The binder covers a surface of β-strands on a DUF3127 domain-containing protein from Bacteroidota, where exposed aromatic side chains lie among lysines and arginines. All structures and outcomes described here are computational predictions, untested by experiment.

Target sequence: MAFELTGKLIVKEDTVKISDRFQKREFVIDVPNEKNPEWNDTIKFQITQDRVDLIEPFNIGEDVKVAFNIRGKKWERDGRVNYFTNLEAWKIDKAGGGAGNAPSGAPMPDQLEELPPEEGGDDFPF

Starting binder: SYEAVERVIRLGEELMERMLKEFAEENEGKSDDELIAGFDEIFDDFMNRLDDLVEEYGISEADSNVIFELAFSVFLYAFDEVIENR

Predicted complex (target, then binder):
């Protein structure tokens, strides 16, 4: 599934490199709530692998438009159930500077023909 | 412990690489749809084996959840690479 959100960049985490091929970076945007302007949502995204530098050109405080996929999976064992959900960013643009690239406001296509938009990876705790 | 968590993550990466290599070899010549149909089974098998490692090394519940979330994200990427590089 492909989606877009626009908000103010408030956190840029360092890239976590697990191996030469597995790396991840997280960032957070502050998304205005139109119905309750005193309440914003703080939304964390993941960028993995060769895309971890996508956020690098953007500074804390800038408004950005994030194209992302939502990925999810259930895992169940011995009566324990886990639901995993990732917001995986694949394109980041400066807000207000981009041309309207999604007709009628539809979600972005879920992949490009040359490059899949999806990457995975989590940090381990250190 | 910190050292045990790091070791389980490294072992999990090695396990994932081996399992996905075997999956790619067993499914050589199949379509993308056929490979995708196998995703749930190999994912569950991997996670179950990773859970065994977590138990073996006495990882706390909180640290285990972090490991499982990391494993899910990395596995998704690695499985997509199997499809792309066949």
């Amino acid at each position: 599934m492909a989606f877009e959100l626009t908000g103010k960049l408030i956190v840029k985490e360092d890239t976590v490199k697990i191996s030469d091929r597995f790396q991840k970076r997280e960032f957070v945007i502050d998304v205005p709530n139109e119905k309750n302007p005193e309440w914003n949502d703080t939304i964390k995204f993941q960028i993995t692998q060769d895309r971890v530098d996508l956020i690098e050109p953007f500074n804390i405080g800038e408004d950005v438009k994030v194209a992302f996929n939502i990925r999810g999976k259930k895992w169940e064992r011995d009566g324990r159930v886990n639901y995993f959900t990732n917001l995986e960013a694949w394109k980041i643009d400066k807000a207000g500077g981009g041309a309207g690239n999604a007709p009628s406001g539809a979600p972005m296509p879920d992949q490009l023909e040359e490059l899949p938009p999806e990457e995975g990876g989590d940090d381990f705790p250190f | 412990s910190y050292e045990a968590v790091e070791r389980v993550i490294r072992l999990g990466e090695e396990l994932m690489e081996r399992m996905l290599k075997e999956f790619a070899e067993e499914n050589e010549g199949k379509s993308d749809d056929e490979l995708i149909a196998g995703f749930d089974e190999i994912f569950d098998d991997f996670m179950n084996r990773l859970d065994d490692l977590v138990e073996e090394y006495g990882i706390s519940e909180a640290d285990s959840n972090v490991i499982f979330e990391l494993a899910f994200s990395v596995f998704l990427y690695a499985f997509d690479e199997v499809i792309e590089n066949r």

The binder's helix 1 lies by target I18, S19 and F22. Helix 2 runs along target K73, W75 and R77, while helix 3 reaches from target F84 to R71 and Q49. Each variant is made from, and compared with, the best design so far, called the incumbent.

## Variant 1: F68Y

Binder F68, in helix 3, rests against target W75 and F84. Adding a hydroxyl with F68Y is predicted to be neutral, and the incumbent stays. Tyrosine keeps the same partners, so the hydroxyl appears to add little.

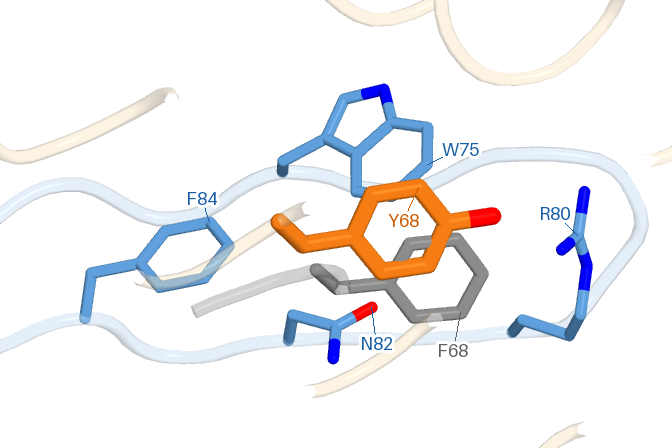
F68Y near target W75 and F84, with the old side chain gray, the new one orange and target residues blue. The close-ups each come from a single predicted structure, whose polar contacts are dashed; the text goes by what most predictions agree on, which may be fewer bonds.

## Variant 2: F39Q and Y77A

Binder F39, in helix 2, touches target K73, and Y77, in helix 3, touches target Q49. Replacing both rings is computed to be favorable, and this variant becomes the incumbent. Q39 adds a hydrogen bond to target K73, although binder D44 loses its salt bridge there. A77 still reaches target Q49, which now hydrogen-bonds to binder E81. Smaller residues may suit these polar neighbors, but neither change can be credited alone.

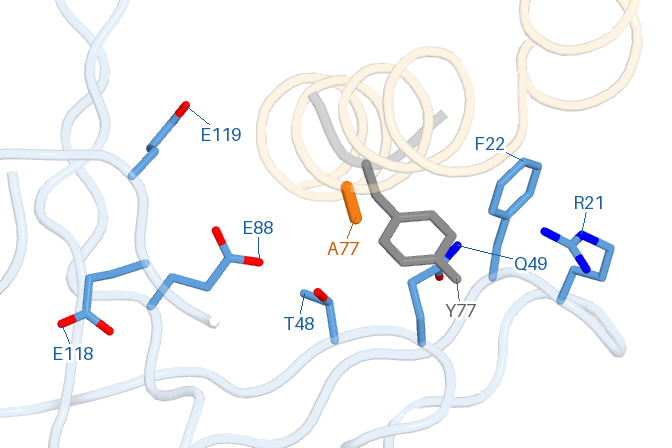
Y77A with target F22, T48 and Q49.

## Variant 3: M47Q and F72R

Binder M47, in helix 2, contacts target W75 and F84, while F72, in helix 3, lies across target G72, K73 and F84 through N86. With both replaced, predicted affinity decreases sharply, and the pair is discarded. The binder can no longer be placed reliably, so no new contacts can be described. Plausibly, polar side chains cover the aromatic patch poorly, and arginine is repelled by target K73.

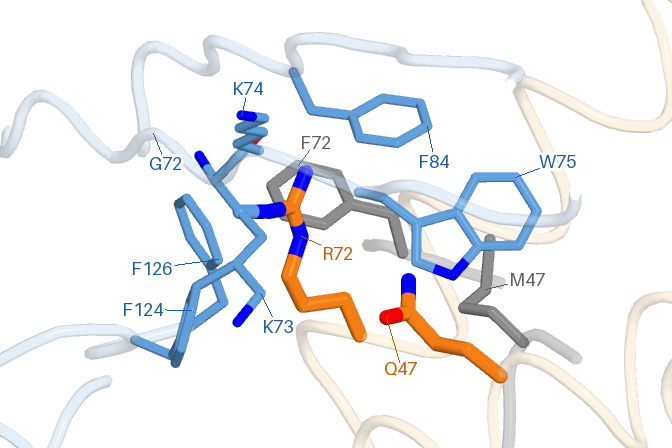
F72R and M47Q with target K73, W75 and F84.

## Variant 4: E13D and E69M

In the incumbent, E13 of helix 1 touches target I18 and F22, and E69 of helix 3 touches target F84. The two changes are predicted to be neutral and are not kept. The shorter D13 loses regular contact with the target, while M69 still meets target F84. Neither glutamate seems essential, though opposing effects could cancel.

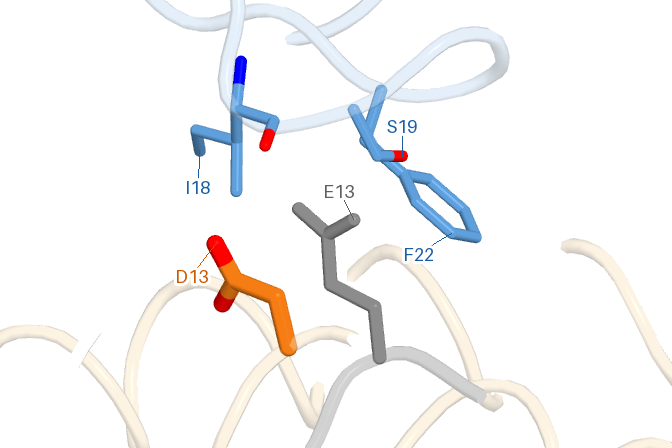
E13D with target I18, S19 and F22.

## Variant 5: M47I and D80W

Binder M47 spans target W75 and F84; D80, in helix 3, forms a salt bridge with target R71 but sits near the like-charged target E88. This pair is computed to be unfavorable and is dropped. I47 reaches target W75 but not F84, and W80 only grazes target R71. Binder Q39 also parts from target K73. Reduced aromatic coverage or the missing salt bridge could be responsible.

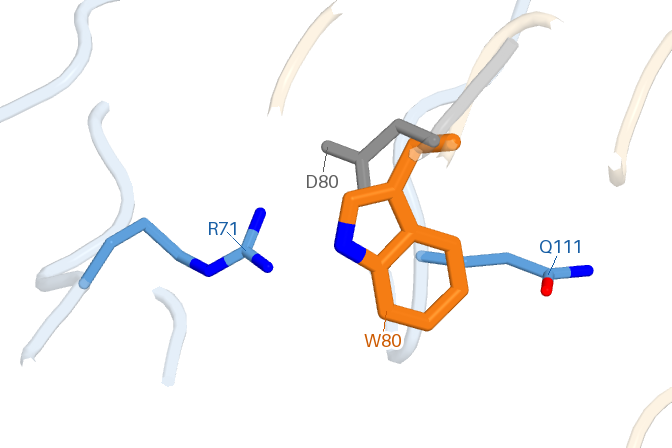
D80W with target R71.

## Variant 6: E13K and D40L

Binder E13 lies against target I18 and F22, and D40, in helix 2, pairs with the charge of target K73. Predicted affinity decreases when both acids are replaced, so the incumbent stands. K13 hydrogen-bonds to the backbone of target I18, but L40 makes no lasting contact. The lost salt bridge is a likely cost, as is added positive charge facing a basic surface.

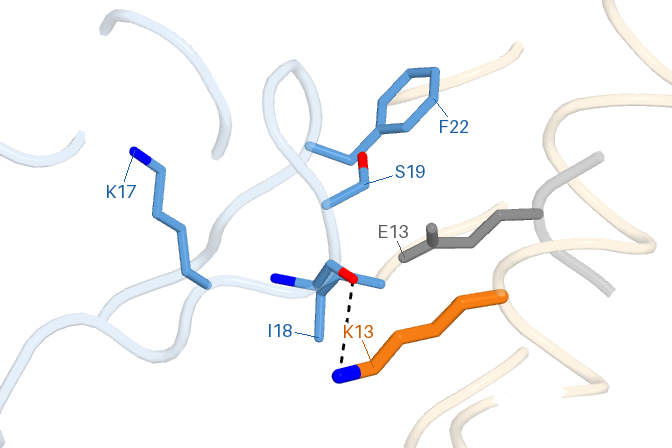
E13K with target I18, S19 and F22.

## Variant 7: E17F

Binder E17, in helix 1, touches target F22. Phenylalanine here is predicted to be beneficial, giving a new incumbent. F17 contacts target I18 and S19 as well as F22, and binder A77 now meets target F22 too. A ring probably covers this partly nonpolar patch better than a carboxylate does.

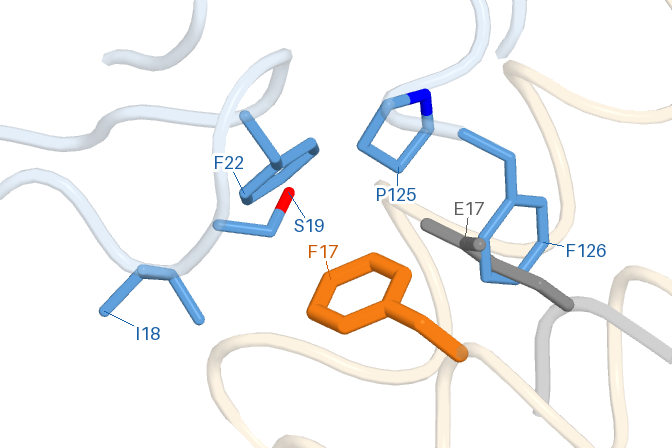
E17F with target I18, S19 and F22.

## Variant 8: A77Y and D80F

Binder A77 sits against target F22 and T48, and D80 bridges to target R71. Putting aromatic residues at both positions is computed to be unfavorable, and neither is retained. Y77 touches target F22 and hydrogen-bonds to target Q49, but F80 finds no consistent partner, and binder F17 slips away from target I18 and S19. As in variant 5, the loss accompanies removal of D80, although the bulk of tyrosine may also contribute.

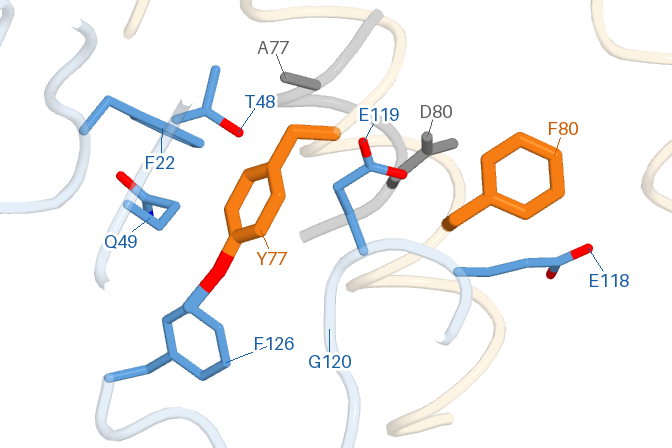
A77Y and D80F with target F22, T48 and Q49.

## Variant 9: E13P and L76I

Binder E13 now touches target I18, while L76, in helix 3, lies against target R71 and K73. Predicted affinity is essentially unchanged by this pair, and the incumbent remains. Both new residues keep their predecessors' partners, which may explain the tolerance. Proline nevertheless deserves caution, since it usually destabilizes a helix.

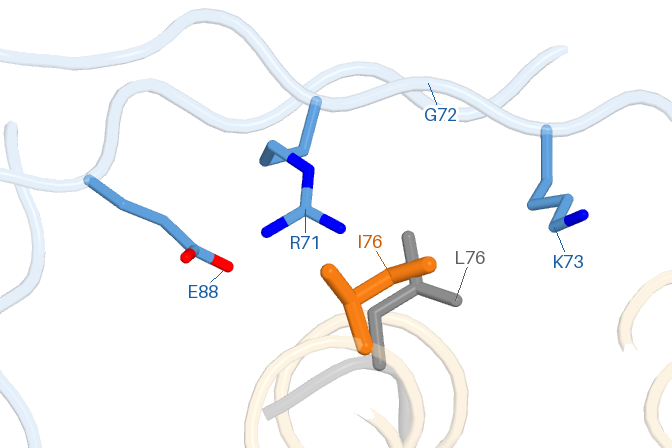
L76I with target R71 and K73.

## Variant 10: K21R and A78E

Binder K21, in helix 1, has no regular target partner, and A78, in helix 3, touches target F22. The combination is predicted to be deleterious and is set aside. The new arginine also lacks a partner. E78 gains a salt bridge to target R21 and a hydrogen bond to target Q49, but the binder shifts and its F17 leaves target I18 and S19. The new polar bonds apparently fail to repay the disturbed packing.

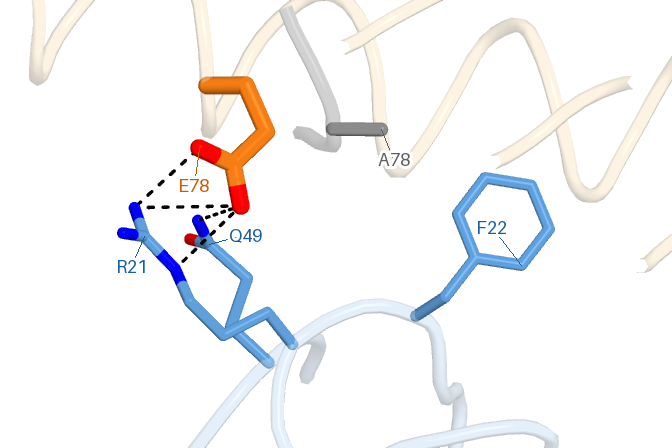
A78E with target R21, F22 and Q49.

## Variant 11: F68A and E81Q

Binder F68 contacts target W75 and F84, and E81, in helix 3, contacts target F22 and Q49. Together the changes are predicted to be neutral, leaving the incumbent in place. A68 retains only target F84, while Q81 hydrogen-bonds to target Q49 and touches target P125. The ring at position 68 may be dispensable, unless Q81 compensates for its loss.

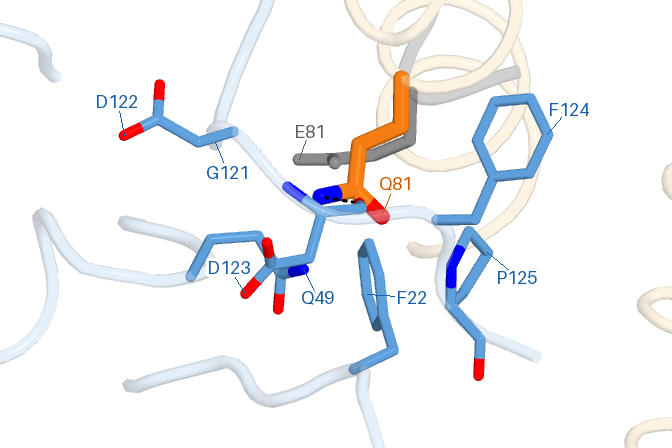
E81Q with target F22, Q49 and P125.

## Variant 12: V74M and L76Q

In helix 3, binder V74 touches target I18 and F22, and L76 touches target R71 and K73. With both changed, predicted affinity increases, and this variant takes over as incumbent. M74 rests on target F22, while Q76 only brushes target R71, K73 and E88. Binder L70 picks up target I18, and F17 moves from target I18 and S19 toward R21. Flexible methionine may fit the ring well, and glutamine may suit its charged surroundings, but their contributions cannot be separated.

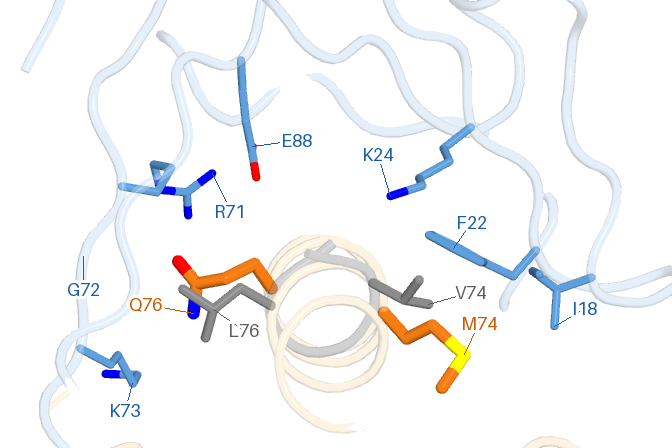
L76Q and V74M with target F22, R71, K73 and E88.

## Variant 13: F72I

Binder F72 spans target R71 through K73 and F84 through N86. Isoleucine in its place is computed to be unfavorable and is not adopted. I72 reaches only target K73 and F84, the binder shifts, and its F43 and M47 both lose target F84. The flat ring seems to brace neighboring contacts as well as making its own.

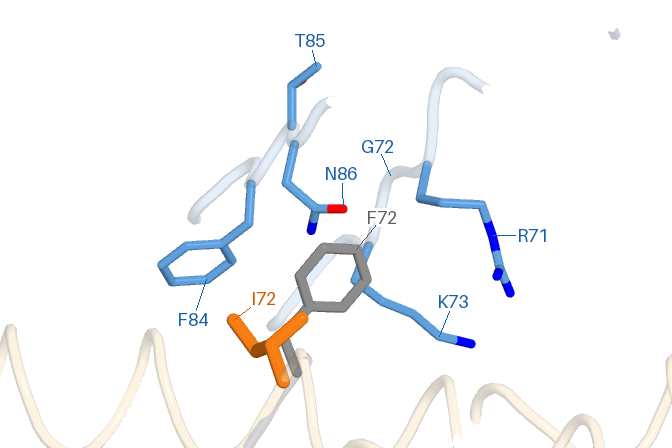
F72I with target R71 through K73 and F84 through N86.

## Variant 14: L20V

Binder L20, in helix 1, makes no persistent contact with the target. Shortening it to valine is predicted to be neutral, so leucine stays. V20 is equally uninvolved, consistent with a position outside the interface.

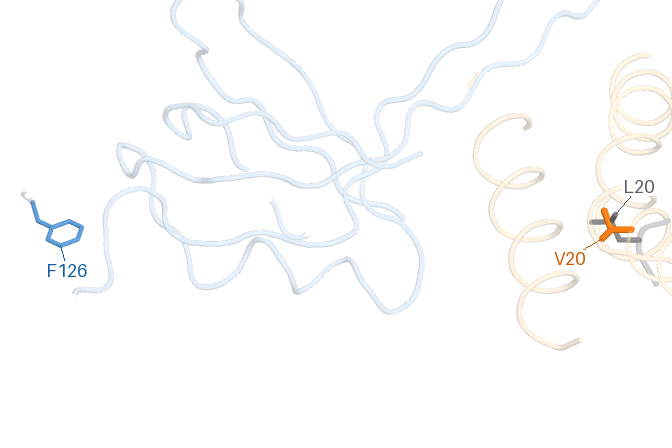
L20V with target F126.

## Variant 15: A24S

Binder A24, also in helix 1, has no stable target partner. Serine leaves predicted affinity about the same and is not carried forward. Its hydroxyl finds no lasting partner on the target, which probably explains the indifference.

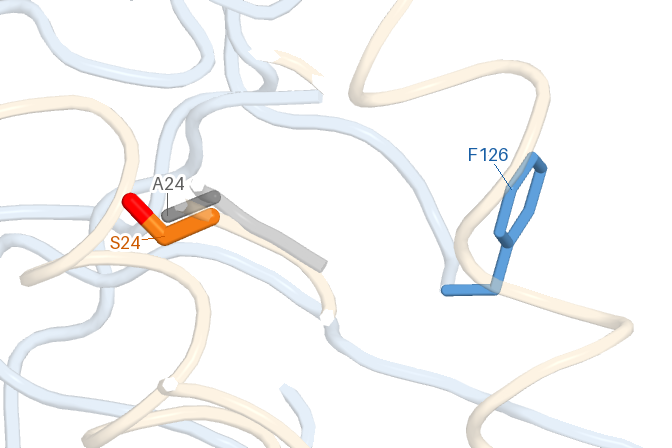
A24S with target F126.

## Variant 16: F72L

This change returns to binder F72 and its contacts along target R71 through K73 and F84 through N86. Leucine is predicted to be deleterious, and phenylalanine remains. Like isoleucine, L72 reaches only target K73 and F84, and binder F43 again loses target F84. With two differently branched residues falling short, hydrophobicity alone appears insufficient here.

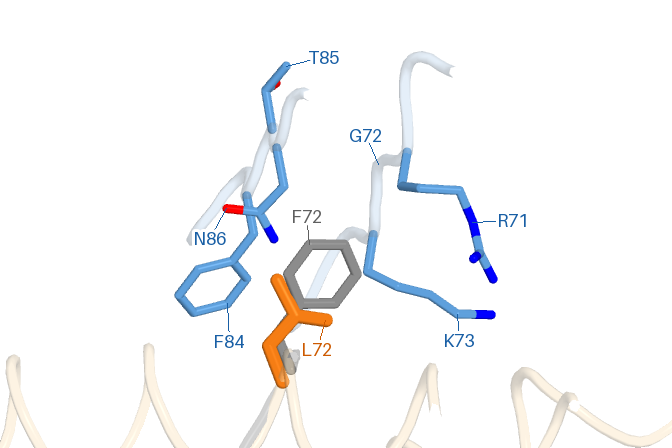
F72L with target R71 through K73 and F84 through N86.

## Variant 17: Q76D and E81W

Binder Q76 lightly contacts target R71, K73 and E88, while E81 now has no regular partner. The pair is computed to be strongly unfavorable and is rejected. D76 forms a salt bridge with target R71 but approaches the negative target E88, and W81 gains no lasting contact. Binder S73 also loses its hydrogen bond to target N86. Repulsion or an exposed tryptophan may contribute, but the contacts do not fully explain so large a loss.

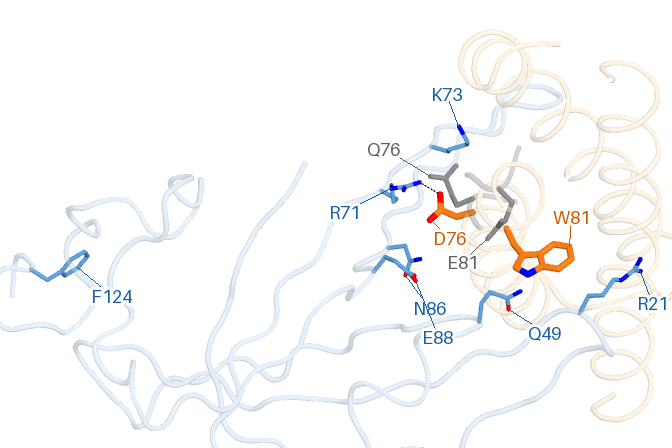
E81W and Q76D with target Q49, R71 and E88.

## The resulting design

The best design is variant 12, which carries E17F, F39Q, V74M, L76Q and Y77A. Its interface is modelled with confidence, and its predicted affinity is far higher than that of the starting binder.

Final binder: SYEAVERVIRLGEELMFRMLKEFAEENEGKSDDELIAGQDEIFDDFMNRLDDLVEEYGISEADSNVIFELAFSMFQAAFDEVIENR

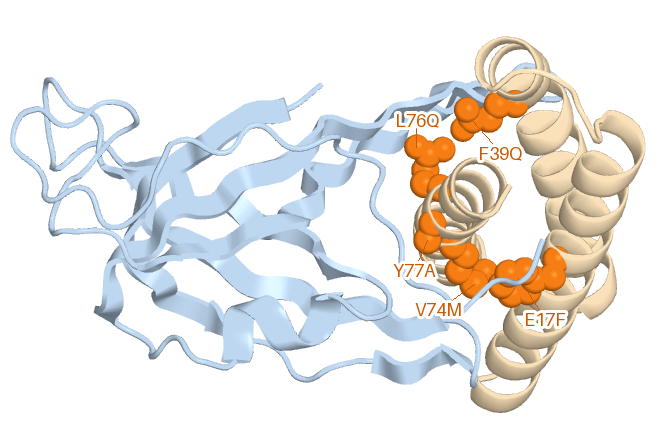
The final complex, with the target pale blue, the binder pale orange and side chains that differ from the start as orange spheres.

The predictions most clearly favor phenylalanine at binder position 72, lying across the strands that carry target K73 and F84, with F43 and M47 alongside covering target F84 and W75. They also favor a ring at binder position 17, near target R21 and F22. Evidence from paired changes supports methionine at 74 and alanine at 77 against target F22, and glutamine at 39 and 76 beside target K73.

The target's basic residues appear to call for acids: binder D40 for target K73 and D80 for target R71, each replaced only in unfavorable pairs. Binder D51 and D52 pair with target R77, and S73 hydrogen-bonds to target Q46 and N86, though these positions are untested. Binder positions 20, 24, 68 and 69 seem tolerant of the changes tried.

The predictions argue against aliphatic residues at binder position 72 and, less directly, against polar residues at 47 and 72 or large rings at 80. Acids at 76 or 78 also warrant caution, since both form new salt bridges in variants whose predicted affinity decreases.